The target is RNA polymerase subunit sigma-70 from the Bacteroidota/Chlorobiota group.

Target sequence: MDTKQQQLLLQRCRENPEAFGEVFDAWYAPIFGYIYRRTADYDLSSDIAAETFLKAYLNIGNFKWRGVSLSAWLYRIATNELNQYYRKQKYQPESLQQLLEEPGMEKLLRQRADDEREIIQKELLHLETYNKVRQNLLKLDVKYQEVIALRYFEQKTNTEISQILDKNEGTVKSLLSRGLEKLRMMH

Starting binder sequence: MKEFVLRMFTRFLKRVEESVAERVREILEEGEESGDSEEAAEKVRELLEAAAPFAEIASRYFLRKA

Every structure and outcome here reflects how a prediction model sees the interface, and none is a laboratory measurement.

Upon the binder mutation p.Met1Ser, the complex is predicted to form about as readily as before. Neither side chain keeps steady contact with the target from this terminal loop, so the starting design remains the parent.

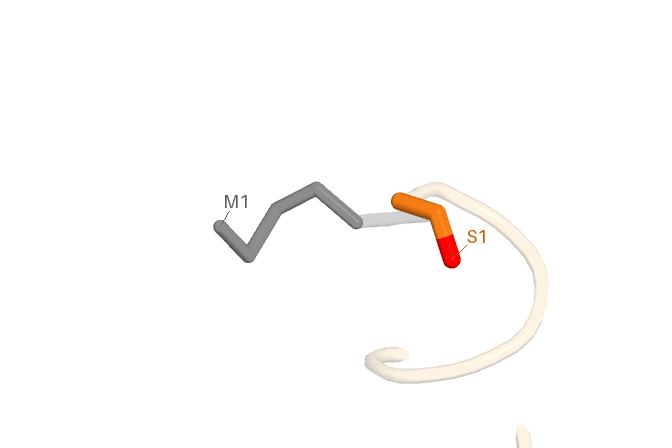
Close-up of p.Met1Ser, with no target residue near enough to draw; close-ups show the old side chain in gray, the new in orange and target residues in blue. The close-ups each come from a single predicted structure, whose polar contacts are dashed; the description keeps to bonds found in a majority of the models.

Our model estimates that p.Phe54Thr greatly diminishes binding. From the binder's second helix, Phe54 nestles among the target's Phe20, Phe24, Phe53, Leu54 and Tyr57. The variant cannot be placed reliably, probably because a small, polar threonine leaves this hydrophobic pocket unfilled.

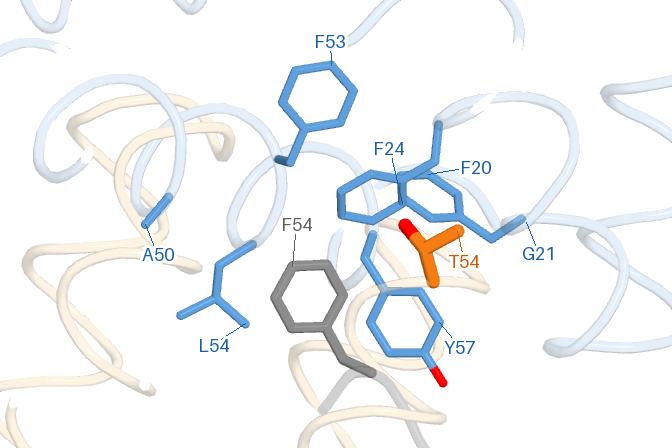
p.Phe54Thr overlaid on the parent's pose, with target Phe20, Phe24, Phe53, Leu54 and Tyr57.

If p.Glu17Lys is tested, it is expected to come out ahead of the parent. This position on the first helix has no lasting target contact before or after, so contacts do not explain the gain. The charge reversal might suit the target's acidic surface at a distance. This variant becomes the parent.

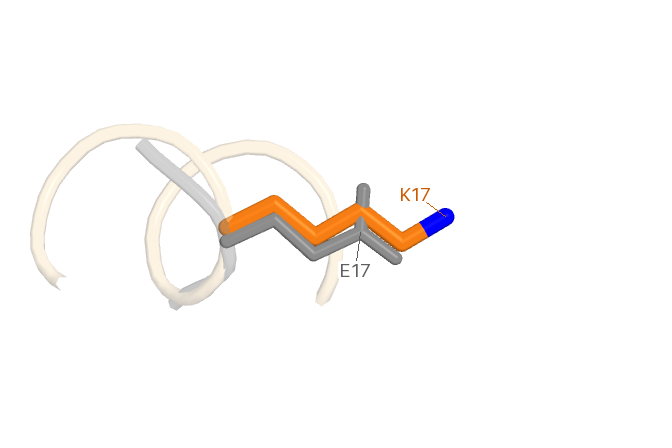
p.Glu17Lys with the old binder overlaid on the new pose and no target residue close enough to show.

With p.Met1Ser in the new parent, the complex should again form about as readily. Ser1 still has no stable partner, and although binder Arg11 now packs against target Asp47, no benefit follows. Met1 stays.

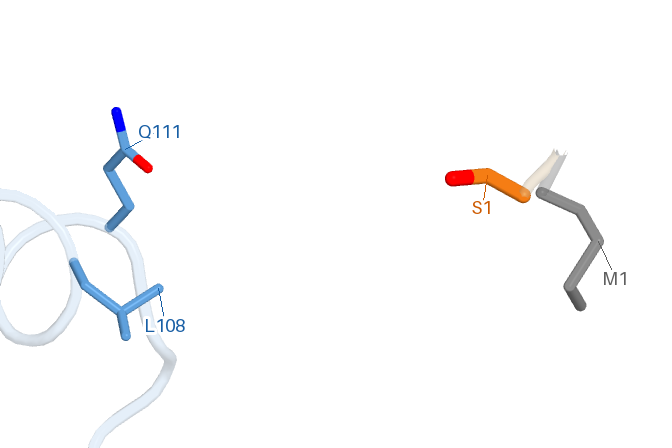
p.Met1Ser with target Leu108 and Gln111.

The model estimates that p.Phe54Ala sharply weakens binding. As with threonine, no trustworthy pose emerges. Alanine is nonpolar, but its methyl group presumably cannot span the aromatic pocket that phenylalanine occupies.

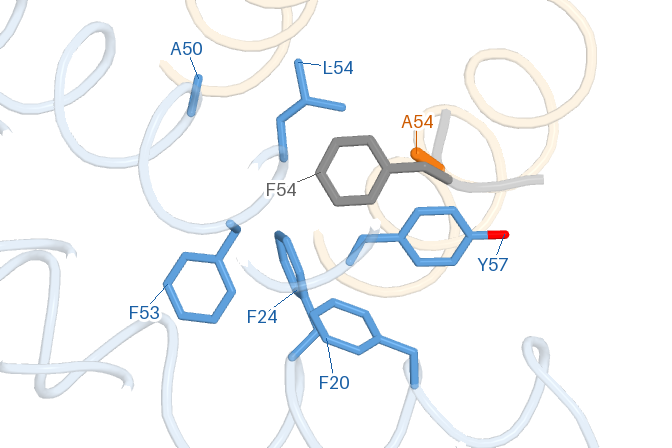
p.Phe54Ala with target Phe20, Phe24, Phe53, Leu54 and Tyr57.

If tested, p.Phe4Val should finish roughly level with the parent. Near the start of the first helix, Phe4 rests against target Tyr42 and Met105, while valine reaches only Tyr42. A smaller hydrophobic group seems sufficient here, but it offers no advantage and is not kept.

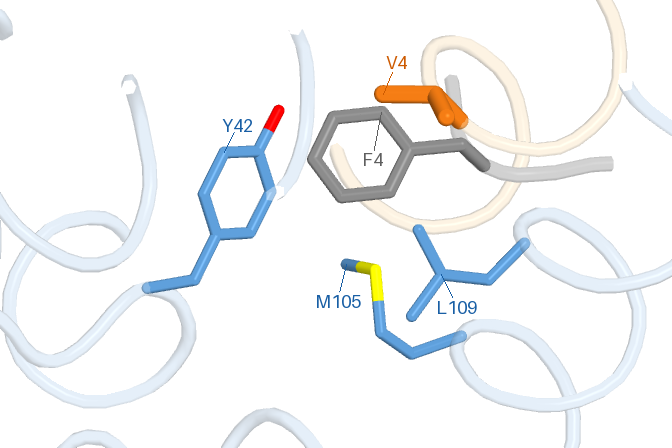
p.Phe4Val with target Tyr42, Met105 and Leu109.

Upon p.Ile57Leu, the complex is predicted to form about as readily. Ile57, on the second helix, lies against target Glu18, Phe20 and Phe24. Leucine keeps Glu18 and Phe20 but lets go of Phe24, and the backbone hydrogen bond between binder Ala50 and target Tyr57 disappears. Similar nonpolar bulk apparently does the job, and the parent is unchanged.

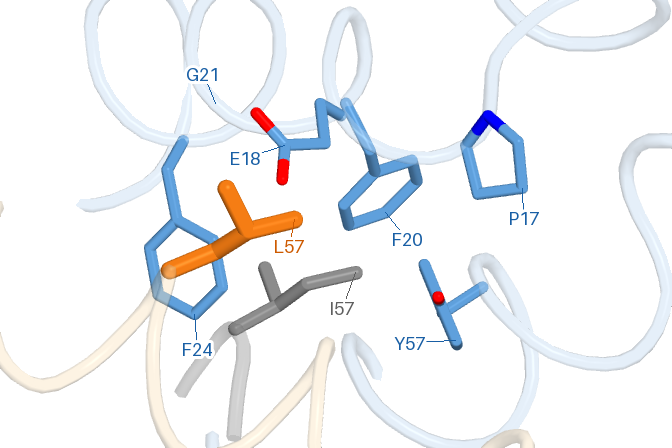
p.Ile57Leu with target Glu18, Phe20, Phe24 and Tyr57.

Our model estimates that p.Phe62Leu reduces binding. Both side chains meet target Tyr28 from late in the second helix, and binder Arg11 even gains a hydrogen bond to the backbone of target Asp43. The contacts alone do not account for the loss, though a flat ring may fit against tyrosine better than a branched chain does.

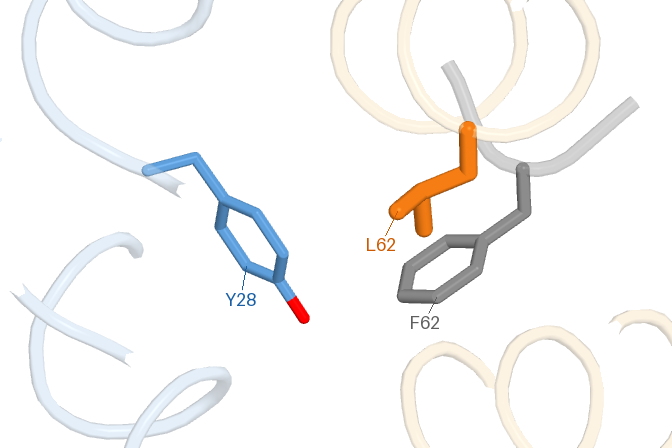
p.Phe62Leu with target Tyr28.

In a test, p.Arg60Lys would be expected to roughly match the parent. Arg60 on the second helix forms a salt bridge with target Glu18, whereas lysine finds no regular partner. Binder Met8 also loses touch with target Tyr42. Neither contact appears essential, but with nothing gained, Arg60 stays.

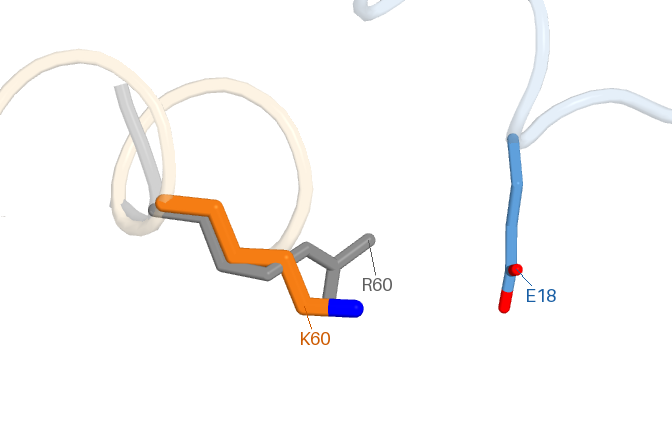
p.Arg60Lys with target Glu18.

Upon p.Glu56Pro, the complex is predicted to form far less readily. The mutation removes a negative charge near target Glu18, which might seem helpful, yet the variant has no dependable pose. Proline lacks the backbone NH needed for helical hydrogen bonding, and it likely distorts the second helix close to binder Phe54.

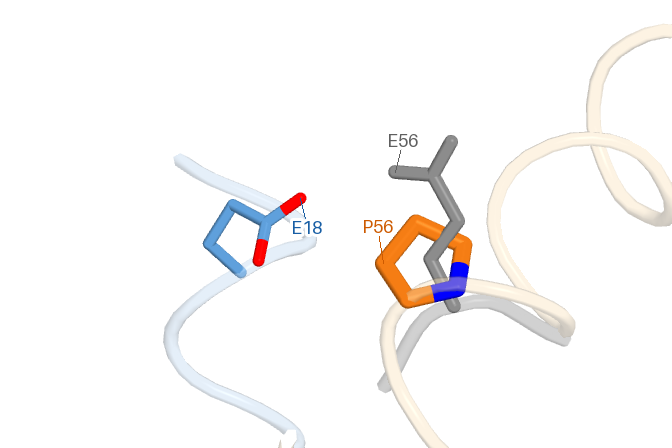
p.Glu56Pro overlaid on the parent's pose, with target Glu18.

By the model's estimate, p.Ala58Met weakens binding severely. Methionine touches target Phe24, as Ala58 does, and binder Phe62 now reaches that ring too. However, binder Phe54 and Ile57 both lose their hold on it. The longer side chain seems to crowd a tight spot on the second helix and displace its neighbors.

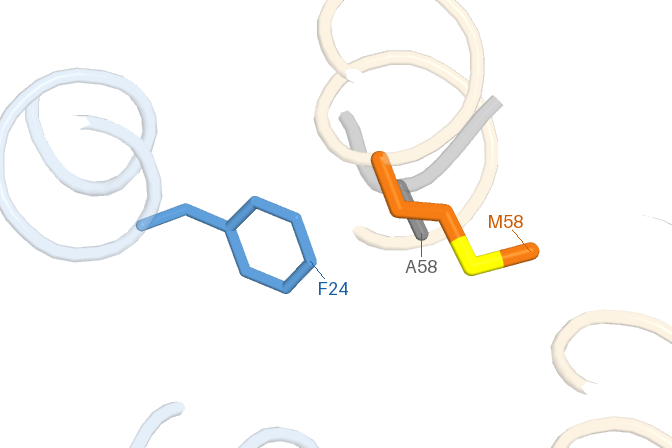
p.Ala58Met with target Phe24.

If p.Arg15Asn is tested, it should fall behind the parent. Arg15 stretches from the first helix across target Asp47 and Ala50 to form a salt bridge with Glu51. Asparagine only packs against and hydrogen-bonds to Asp47. Elsewhere, binder Arg11 gains a hydrogen bond to the target's Asp43 backbone, and binder Met8 leaves target Tyr42. The new bonds evidently do not replace arginine's reach and charge.

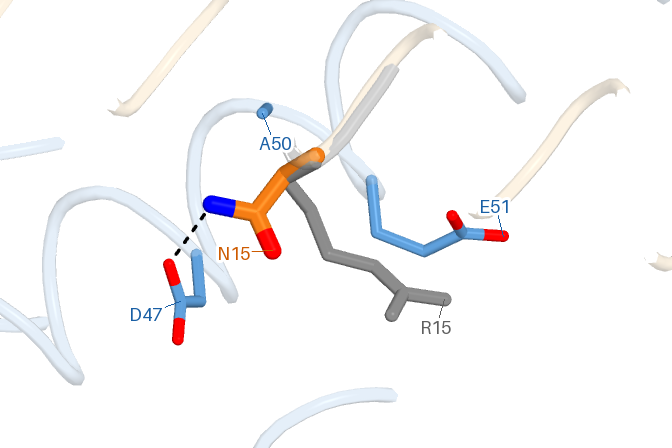
p.Arg15Asn with target Asp47, Ala50 and Glu51.

With p.Ile57Ala, the complex is expected to form less readily. Alanine retains target Phe24 but gives up Glu18 and Phe20, and binder Arg60 loses its salt bridge to Glu18. Since that bridge is dispensable in the Lys60 variant, the likelier cause is the missing bulk against target Glu18 and Phe20, which the tolerated leucine preserves.

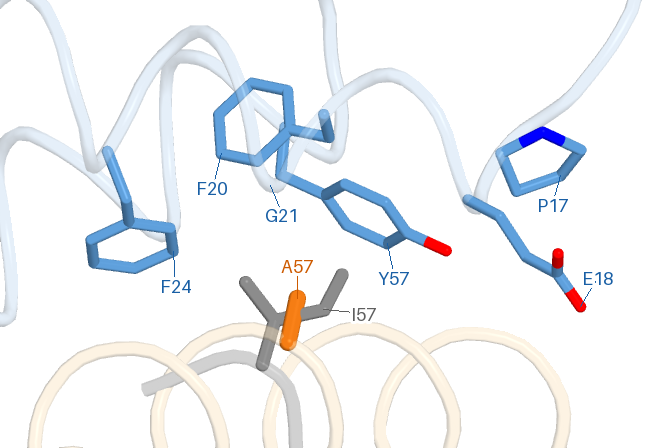
p.Ile57Ala with target Glu18, Phe20, Phe24 and Tyr57.

Our model estimates that p.Pro53Arg boosts binding. Pro53, in the second helix, only grazes target Glu18 and Tyr57. Arginine instead lies against target Pro17, although the backbone hydrogen bond between binder Ala50 and target Tyr57 is lost. The gain may come from the new packing, a more regular helix or positive charge near target Glu18, and this variant cannot separate them. It becomes the parent, carrying both Lys17 and Arg53.

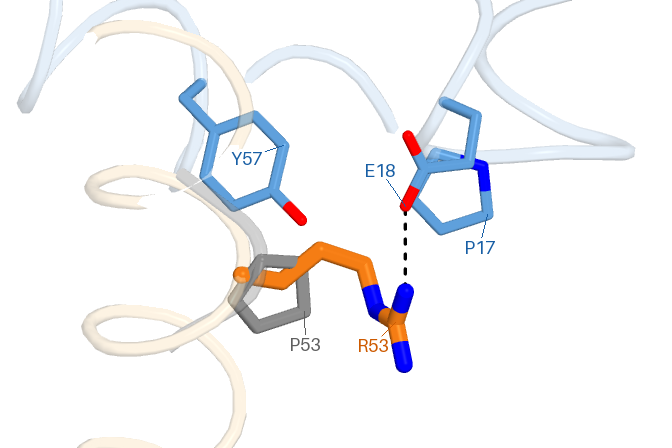
p.Pro53Arg with target Pro17, Glu18 and Tyr57.

If tested, p.Phe54Trp should trail the parent by a wide margin. Tryptophan touches the same pocket residues as phenylalanine, and binder Phe62 picks up target Phe24. But binder Arg53 loses target Pro17, and binder Ile57 loses target Phe20 and Phe24. The larger ring probably pries the helix away. Taken with threonine and alanine, this suggests a pocket sized for phenylalanine.

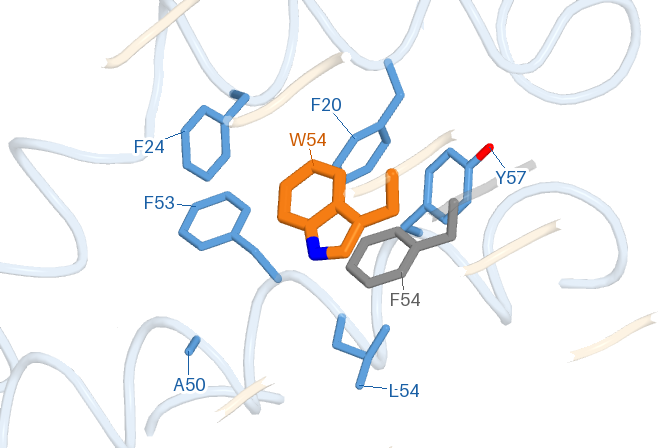
p.Phe54Trp with target Phe20, Phe24, Phe53, Leu54 and Tyr57.

Upon p.Arg11Asn, the complex is predicted to form less readily. Arg11 on the first helix lies along target Asp43 and Ser46 and makes a salt bridge with Asp47. Asparagine merely brushes Asp43 and Ser46, and the backbone hydrogen bond between binder Met8 and target Ser46 goes too. As at position 15, a short, neutral side chain seems poorly matched to this acidic stretch.

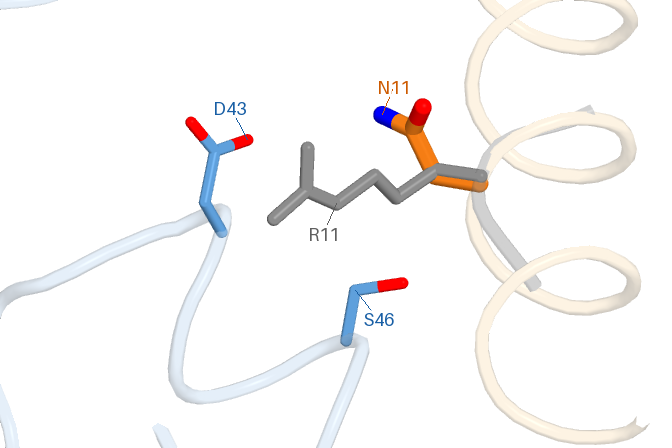
p.Arg11Asn with the old binder overlaid on the new pose, beside target Asp43 and Ser46.

The best design combines p.Glu17Lys and p.Pro53Arg. It has a confidently modelled interface and is predicted to bind far better than the starting design.

Final binder sequence: MKEFVLRMFTRFLKRVKESVAERVREILEEGEESGDSEEAAEKVRELLEAAARFAEIASRYFLRKA

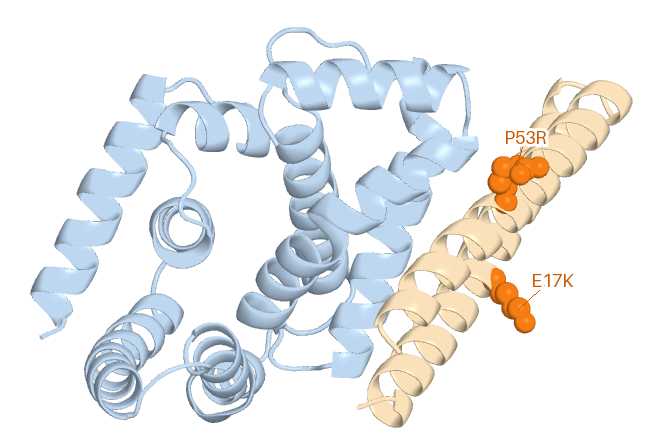
The final complex, with the target in pale blue, the binder in pale orange and the side chains changed from the start as orange spheres.

Against this target, the predictions favor closely fitted hydrophobic side chains on the binder's second helix: phenylalanine at 54 in the aromatic pocket, isoleucine or leucine at 57, a small alanine at 58 over target Phe24, and phenylalanine at 62 against target Tyr28. Binder Met8, Phe12 and Tyr61 extend this packing, though no variant probes them.

On the first helix, the predictions favor long, positive side chains at 11 and 15, facing target Asp47 and Glu51. They also prefer lysine to glutamate at 17 and arginine to proline at 53, while positions 1, 4 and 60 tolerate the substitutions tried. The changes they disfavor are shrinking or enlarging Phe54, trimming Ile57 to alanine, crowding position 58, replacing the ring at 62 with leucine, exchanging Arg11 or Arg15 for a short neutral residue, and putting proline in the middle of the second helix.